# Reshaping a minibinder on the helical face of a cyclodeaminase family protein

Picture a mostly helical patch of protein surface, with alanine, valine and leucine running through its middle and serine, threonines, a lysine and several arginines around them. This patch belonged to our target, a cyclodeaminase/cyclohydrolase family protein from a Phycisphaerae bacterium, and an 85-residue helical minibinder covered it. All the structures and binding effects described here were computed, and none was measured.

The target sequence: MQIGECSIDLFLDALASKEPTPGGGAVAGLLAGLASSLGNMVLAYSEGKKSLAEHCDVHADCFSILQEAQSEAIRLGNADAQAYEKVSELWKLPKDNATRIESWDVVHLDAARVPIEIMKLSENVLQTLRRLRGKTNAMLRSDLLIAALVAETAARSAFYNVGVNTGQVADAAQKEKLDAQASKILATCRVLALTIETTC

The starting binder: EPDDLDAILSPDKELAIEFLKKFIDFSKEKGGEFLKYVKALEEVLEKVEKGSIDELYKAINNSEIFEAIADYHREVYGKKSGLNN

Here is the predicted structure of the unmutated complex.
């Protein structure tokens, strides 16, 4: 199932099923996409307002960034299902199977990189929304705040999936590298959302 | 605006240490409810100084100092008109 190619009802039915995908990674990707789209709604309602005319350059730049983020979010949500399928195939092999033993770390590290990319995207969205503080239509202040909340939630959601996959990795150095990367991105996203919430 | 929480948002170890020291000094000088944060901030500062900036990220993510950061930000940069919508 492809997120951008099904109805919301169909996606929710699939998510609520016993099927292995879509799952939490698809949800995190969708959340990042929703945050991006909501940020661009705020920009659409800010266009053409005389009181905001001095911000037109930052508005145009942020609109472009959020438009690209929307597409990338959907791609990453779908990439999670692909990474999970490789993990699932690996787990179906007997525990003494040579392929399972030899590729265990690589497959789980590769699977962890997808939610890390969702976290990076979420940070990019939050940085973009931070640039818009005090520079958008005041009637949509709550929508800007919701966009920030949803983007932070995307990062937090993806963060748990990083740990699920790195928790399977035997190479402590590679595990620690990805866990530290994810920890930094999450902390950044939490602070960014706070700054938007308190100064918007 | 560029001075907001930049030390955390563009962190390196030296900037994080400078921010934590300023934050501790602010909390001591401000007094009141901010005094409850001083011990946690000093513990995080020590961990960062002896280790790495990852200790700051852990403290933020585990909410050890997140309330302190939030209160600091509201006190220094918060709503000018008192809007808490």
């Amino acid at each position: 199932m492809q997120i951008g190619e099904c109805s919301i009802d169909l996606f929710l039915d699939a998510l609520a099923s016993k099927e292995p995908t879509p799952g939490g990674g698809a949800v995190a990707g969708l959340l990042a996409g929703l945050a991006s789209s909501l940020g661009n709604m705020v920009l659409a309602y800010s266009e053409g307002k005389k009181s905001l005319a001095e911000h037109c350059d930052v508005h145009a730049d942020c609109f472009s960034i959020l438009q690209e983020a929307q597409s990338e979010a959907i791609r990453l949500g779908n990439a999670d299902a692909q990474a999970y399928e490789k993990v699932s195939e690996l787990w179906k092999l007997p525990k003494d199977n040579a392929t399972r033993i030899e590729s265990w770390d690589v497959v789980h590290l590769d699977a962890a990189r997808v939610p890390i990319e969702i976290m990076k995207l979420s940070e990019n969205v939050l940085q973009t929304l931070r640039r818009l503080r005090g520079k958008t239509n005041a009637m949509l202040r709550s929508d800007l705040l919701i966009a920030a909340l949803v983007a932070e939630t995307a990062a937090r959601s993806a963060f748990y999936n990083v740990g699920v996959n790195t928790g399977q990795v035997a190479d402590a150095a590679q595990k620690e590298k990805l866990d530290a990367q994810a920890s930094k991105i999450l902390a950044t996203c939490r602070v960014l959302a706070l700054t938007i919430e308190t100064t918007c | 605006e560029p001075d907001d929480l930049d030390a955390i948002l563009s962190p390196d170890k030296e900037l994080a240490i400078e921010f934590l020291k300023k934050f501790i000094d602010f909390s001591k000088e401000k007094g009141g409810e901010f005094l409850k944060y001083v011990k946690a901030l000093e513990e995080v500062l020590e961990k960062v100084e002896k280790g790495s900036i990852d200790e700051l990220y852990k403290a933020i993510n585990n909410s050890e100092i997140f309330e302190a950061i939030a209160d600091y930000h509201r006190e220094v940069y918060g709503k000018k008109s008192g809007l808490n919508n």

At the outset, the binder's first helix laid Leu5 and Leu9 against target Val191. Its fourth helix gathered Tyr57, Ile60 and Asn61 around target Ala187, and its fifth covered target Arg190 and Leu194. At each step a script mutated the working design, meaning the best design so far, and the variant was compared with it.

## 1. Ser63Asp and Phe66Glu

We began in the binder's fifth helix, with Ser63Asp and Phe66Glu. Ser63 had formed a hydrogen bond with target Arg190, while Phe66 had rested against Arg190 and Leu194.

Predicted affinity fell sharply, and the starting binder remained the working design. The variant had no reliable bound arrangement to inspect. Two acids near an arginine might sound attractive, but losing the ring probably cost nonpolar packing and put a charge beside a leucine. The effects of the two mutations could not be separated.

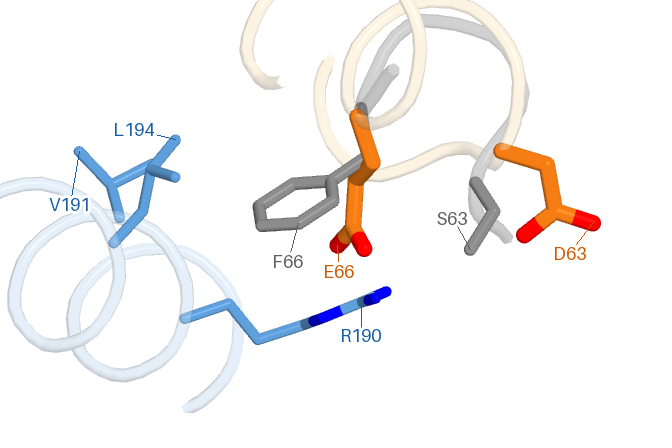
Phe66Glu and Ser63Asp, overlaid on the earlier pose near target Arg190, Val191 and Leu194, with old side chains gray, new ones orange and target residues blue. The close-ups each come from a single predicted structure, whose polar contacts are dashed; only those that persist from model to model count as bonds in the text.

## 2. Ala40Leu and His73Gln

Ala40Leu changed a third-helix residue with no steady target contact. His73Gln replaced a fifth-helix histidine that had touched target Thr195 and Thr199 and hydrogen-bonded to Thr198.

The pair was predicted to stabilize the complex, and both entered the working design. Leu40 made no steady contact either. Gln73 kept the bond to Thr198 and lay against that residue and Leu194, while binder Ser63 lost its bond to target Arg190 and binder Arg74 left Thr198. The flexible amide may have fitted better, although leucine could also have helped within the binder.

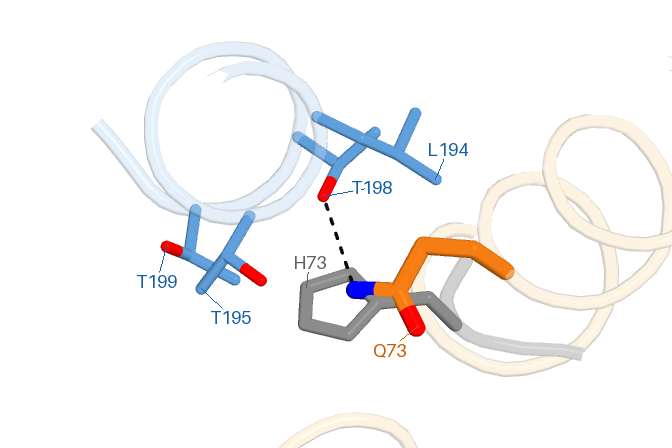
His73Gln beside target Leu194, Thr195, Thr198 and Thr199.

## 3. Asp6Glu and Tyr57Lys

Next came Asp6Glu in the first helix and Tyr57Lys in the fourth. Asp6 had made a salt bridge with target Arg130, and Tyr57 had leaned on target Lys184 and Ala187.

These mutations were expected to reduce affinity greatly and were dropped. No dependable pose emerged. Glutamate preserved the charge at position 6, so my suspicion fell on Lys57, which replaced a broad ring with a positive charge near a target lysine.

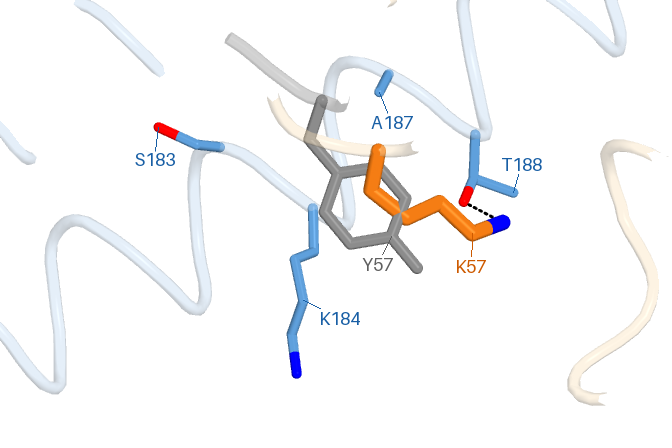
Tyr57Lys with target Ser183, Lys184, Ala187 and Thr188.

## 4. Ile60Trp and Asn61Tyr

Ile60Trp and Asn61Tyr put two aromatic residues into the fourth helix. Ile60 had touched target Ala187 and made a backbone hydrogen bond to Arg190. Asn61 had nestled against target Leu186 and Ala187, hydrogen-bonding to the Ser183 side chain and the backbones of Ser183 and Ala187.

The prediction was a severely destabilized complex, so the working design stood. The variant could not be placed with confidence. Both rings plausibly needed more room than this close approach offered, and tyrosine could hardly have reproduced the amide's bonds.

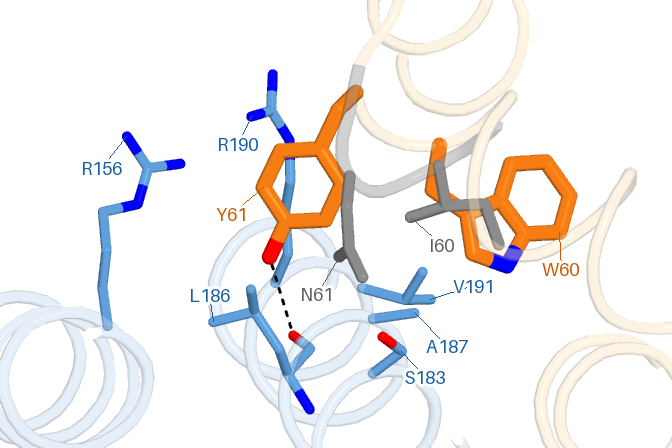
Asn61Tyr and Ile60Trp among target Ser183, Leu186, Ala187, Arg190 and Val191.

## 5. Asp54Phe

Asp54Phe came alone, earlier in the fourth helix, where aspartate had only grazed target Ala180.

Predicted affinity fell, and the mutation was left behind. Yet Phe54 did settle on Ala180, binder Ile69 reached target Leu194, and binder Ser63 regained its bond to Arg190. Meanwhile binder Gln73 left Leu194 and switched its hydrogen bond from target Thr198 to Thr195. That rearrangement may have outweighed the gains, but the contacts gave no clear explanation.

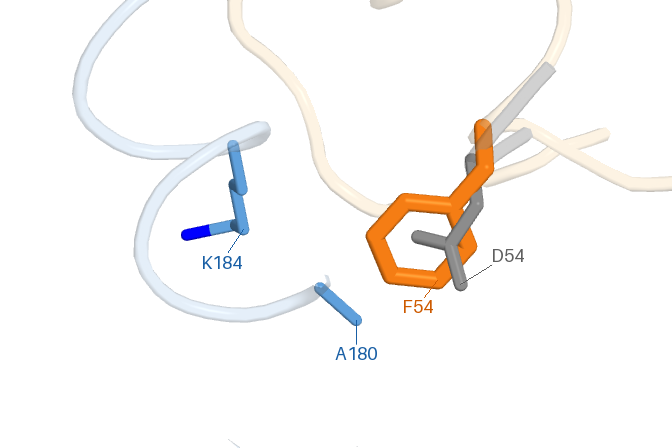
Asp54Phe near target Ala180 and Lys184.

## 6. Phe34Trp and Lys58Pro

Phe34Trp enlarged a third-helix residue that had no lasting target contact. Lys58Pro replaced a fourth-helix lysine that had brushed target Glu176 and Ser183.

Together they were predicted to destabilize the complex, and neither was kept. Trp34 found no steady partner on the target, Pro58 skimmed Ser183, and binder Ile60 lost its backbone bond to target Arg190. Proline lacks the amide hydrogen that helices use, so it may have distorted this one, though tryptophan could also have disturbed the fold.

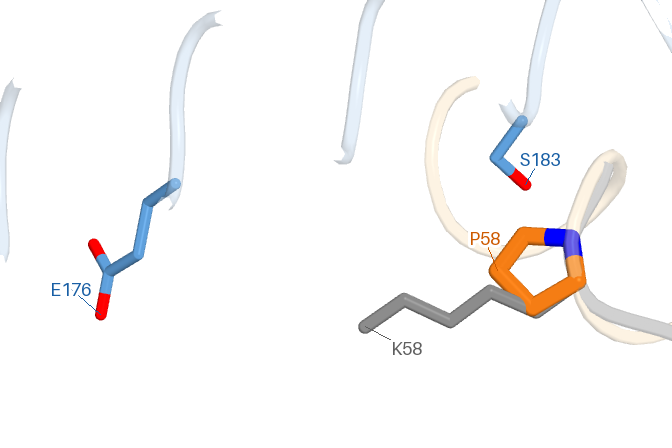
Lys58Pro with target Glu176 and Ser183.

## 7. Ile8Arg and Asn61Gln

Ile8Arg placed a charge in the first helix, where isoleucine had lightly touched target Val191. Asn61Gln lengthened by one carbon the amide that had bonded to target Ser183 and Ala187 and rested on Leu186.

Expected affinity dropped steeply, and the working design was unchanged. With no trustworthy pose, the cause remained an inference. Glutamine may have overshot its partners, and arginine may have been poorly suited to the nonpolar surface at Val191.

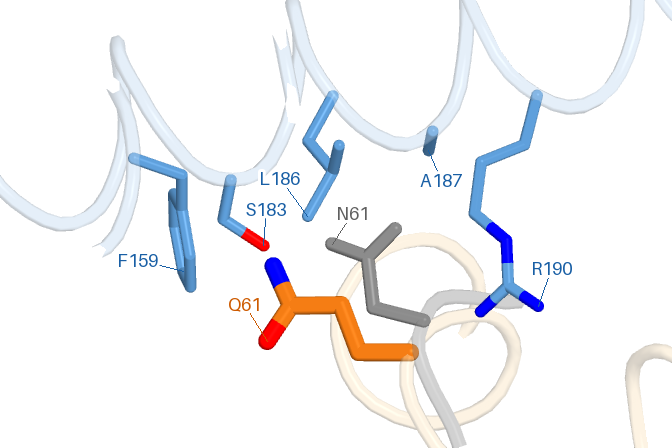
Asn61Gln, overlaid on the earlier pose, with target Phe159, Ser183, Leu186, Ala187 and Arg190.

## 8. Asp3Glu and Gln73Arg

Asp3Glu extended a first-helix acid that had just reached target Thr195 and Thr199. Gln73Arg replaced the glutamine that had lain on target Leu194 and Thr198 and bonded to the latter.

This pair was expected to reduce affinity and was discarded. Glu3 held no steady contact, Arg73 merely brushed Thr195, Thr198 and Thr199, and binder Leu5 came off target Val191. Histidine and glutamine had both supplied a hydrogen bond here, and arginine was perhaps too long to do so.

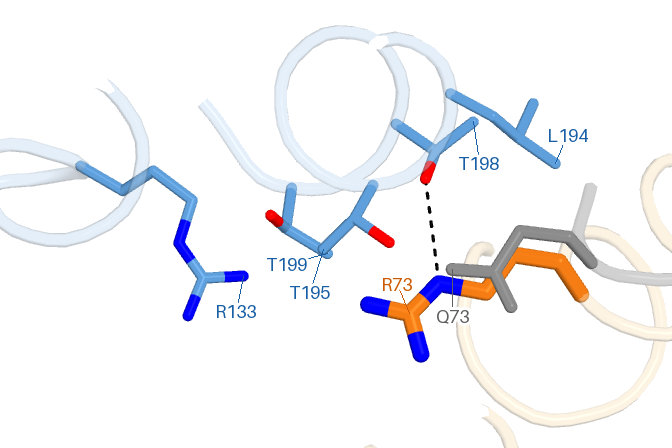
Gln73Arg near target Arg133, Leu194, Thr195, Thr198 and Thr199.

## 9. Pro11Gly

Pro11Gly altered the loop after the binder's first helix, where proline had by now only a glancing contact with target Lys184.

Predicted affinity rose, and Gly11 joined the working design. Glycine made no steady target contact, so the interface did not explain the gain. One possibility was that a more flexible loop let the helices settle more comfortably.

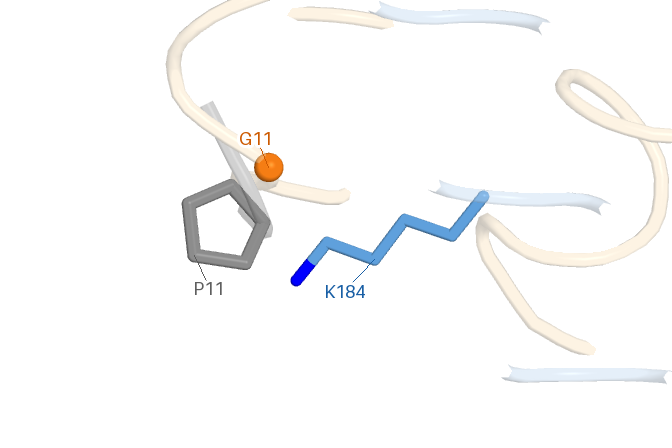
Pro11Gly beside target Lys184.

## 10. Tyr57His and Asn61Asp

Back in the fourth helix, Tyr57His shrank the ring that had covered target Lys184 and Ala187. Asn61Asp put an acid in place of the amide that had bonded to target Ser183 and Ala187.

The complex was predicted to be less stable, so both original residues stayed. His57 still touched Lys184 and Ala187 and added Ser183, while Asp61 formed salt bridges with target Arg156 and Arg190. Contacts also shifted at binder Pro2 and Leu9. Asparagine's hydrogen bonds were gone, however. A charged aspartate side chain cannot donate such bonds, and the salt bridges may have been insufficient compensation.

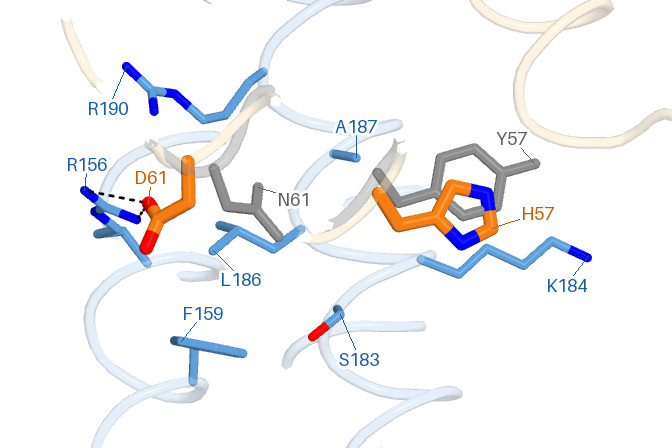
Asn61Asp and Tyr57His with target Arg156, Ser183, Lys184, Ala187 and Arg190.

## 11. Phe66Trp

Phe66Trp enlarged the fifth-helix ring that had rested on target Arg190 and Leu194.

Predicted affinity was essentially unchanged, and phenylalanine stayed. Trp66 kept both partners and added target Val191, while binder Ser81 reached target Thr198. The site apparently accepted a larger aromatic residue without rewarding the extra contact.

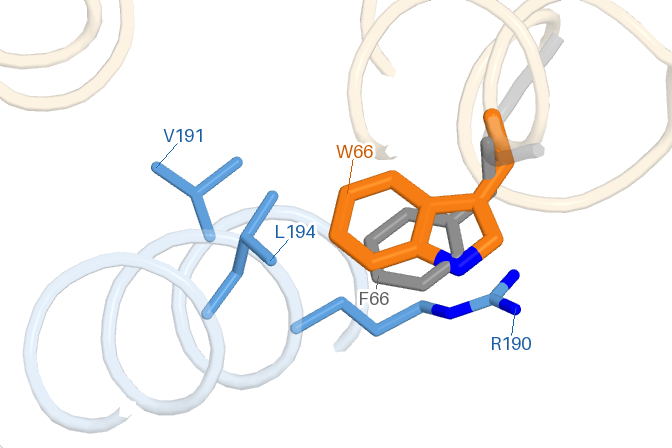
Phe66Trp against target Arg190, Val191 and Leu194.

## 12. Leu5Ile

Leu5Ile moved the branch point of a first-helix side chain that had packed against target Val191 and Leu194.

It was expected to reduce affinity and was not retained. Ile5 reached only Val191, and binder Gln73 traded its bond with target Thr198 for one with Thr195. Branching nearer the backbone probably left isoleucine less able to span this nonpolar patch.

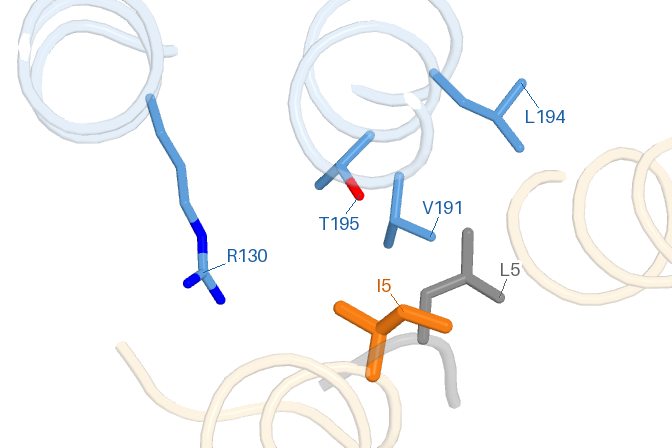
Leu5Ile with target Arg130, Val191, Leu194 and Thr195.

## 13. Glu67Gln and Ala70Ser

Glu67Gln and Ala70Ser both fell in the fifth helix. Glu67 had lacked a steady target partner, whereas Ala70 had touched target Leu194.

The pair was expected to enhance affinity, and both were carried forward. Locally little changed, with Gln67 still unengaged and Ser70 still on Leu194. Farther away, binder Glu1 gained packing and a salt bridge with target Arg130 as binder Asp6 lost its own bridge. Binder Pro2 met target Thr195, and binder Leu9 loosened from Thr188 and Val191. A subtle repositioning may have helped, but neither mutation could be credited alone.

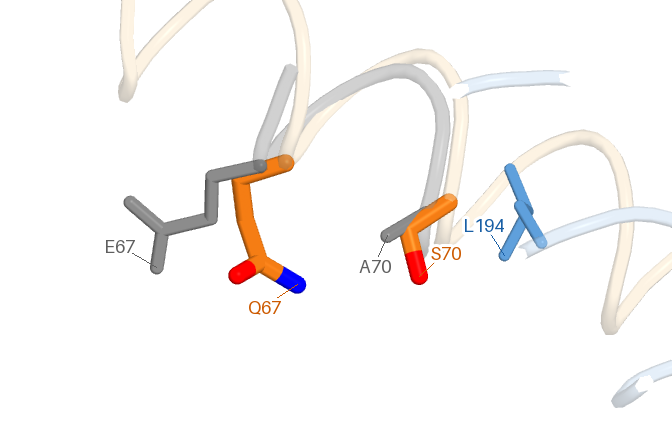
Ala70Ser and Glu67Gln with target Leu194.

## 14. Leu83Val

Leu83Val shortened a loop residue near the binder's C terminus that had lain against target Arg141.

Modelled affinity fell, so leucine remained. Val83 had no steady target contact, and binder Glu1 lost its salt bridges to target Arg130 and Arg133, although binder Asp6 and Leu9 recovered their earlier contacts. Valine was probably too short to reach the arginine.

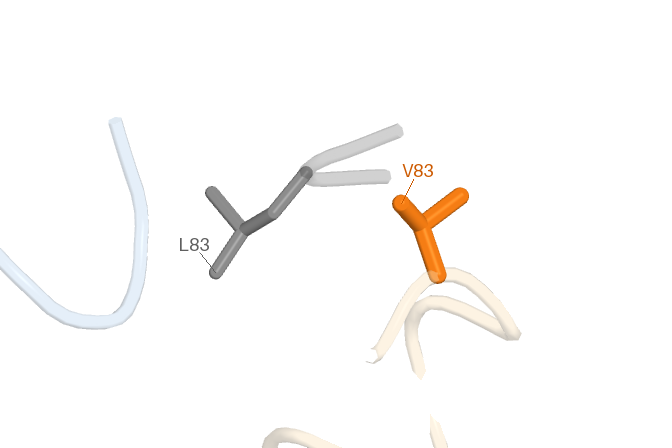
Leu83Val, with the old binder overlaid on the new pose and no target residue near enough to draw.

## 15. Leu9Gly and Phe66Gly

Leu9Gly and Phe66Gly removed side chains from the first and fifth helices. Leu9 had been grazing target Gln127, Arg130 and Thr188, and Phe66 had still covered Arg190 and Leu194.

The two were predicted to destabilize the complex greatly and were set aside. Gly9 scarcely reached target Lys184, and Gly66 only brushed Arg190. Binder Ile8 left Thr188, and binder Asn61 lost its backbone bond to Arg190. The missing ring was a likely cause, though glycine could also have weakened either helix.

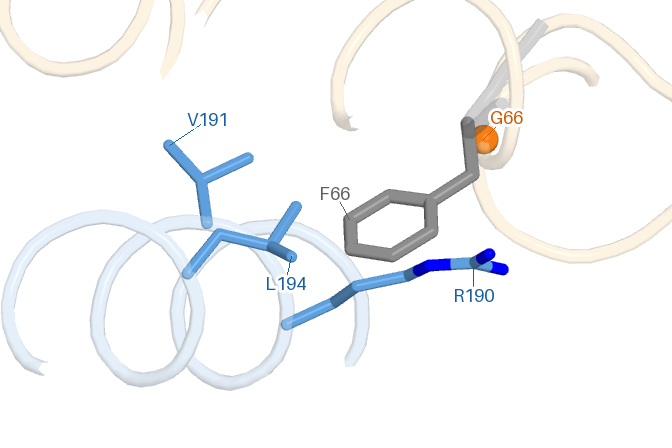
Phe66Gly near target Arg190, Val191 and Leu194.

## What this target asked of a binder

The best design overall came from step 13 and carried Pro11Gly, Ala40Leu, Glu67Gln, Ala70Ser and His73Gln. Its predicted affinity was far above that of the starting binder, and its interface was modelled with confidence.

Its sequence: EPDDLDAILSGDKELAIEFLKKFIDFSKEKGGEFLKYVKLLEEVLEKVEKGSIDELYKAINNSEIFQAISDYQREVYGKKSGLNN

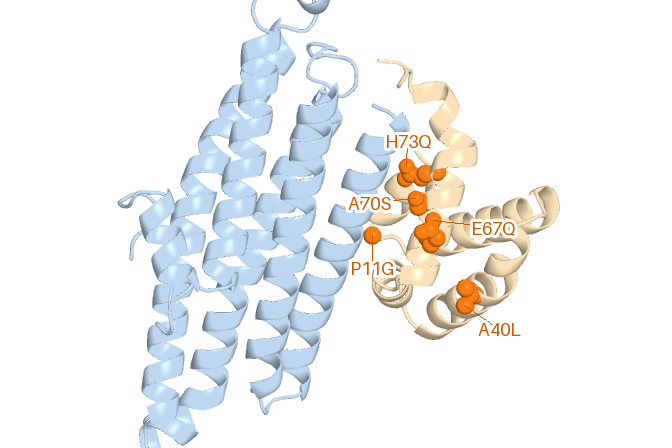
The whole final complex, with the target pale blue, the binder pale orange and side chains that differ from the start as orange spheres.

So what did the predictions favor? First, they favored nonpolar cover over target Ala187, Val191 and Leu194, supplied by binder Leu5, Ile8, Tyr57, Ile60 and Phe66. Leucine did better than isoleucine at position 5, and phenylalanine and tryptophan served about equally at 66.

Second, the favored design had neutral amides on either side of that cover: Asn61 bonding to target Ser183 and Ala187, and Gln73 to target Thr195 and Thr198. It also had a small residue at binder position 70, glycine in the loop at 11, an acid at 1 facing target Arg130 and Arg133, and leucine at 83 reaching target Arg141.

Finally, the predictions disfavored phenylalanine at binder position 54 and valine at 83. They also went against variants that replaced Asn61 or Tyr57, removed the ring at 66, or introduced proline at 58 or arginine at 73, though each of those came with a second mutation. New salt bridges and added bulk did not reliably raise predicted affinity, and the fit of each side chain appeared to matter more.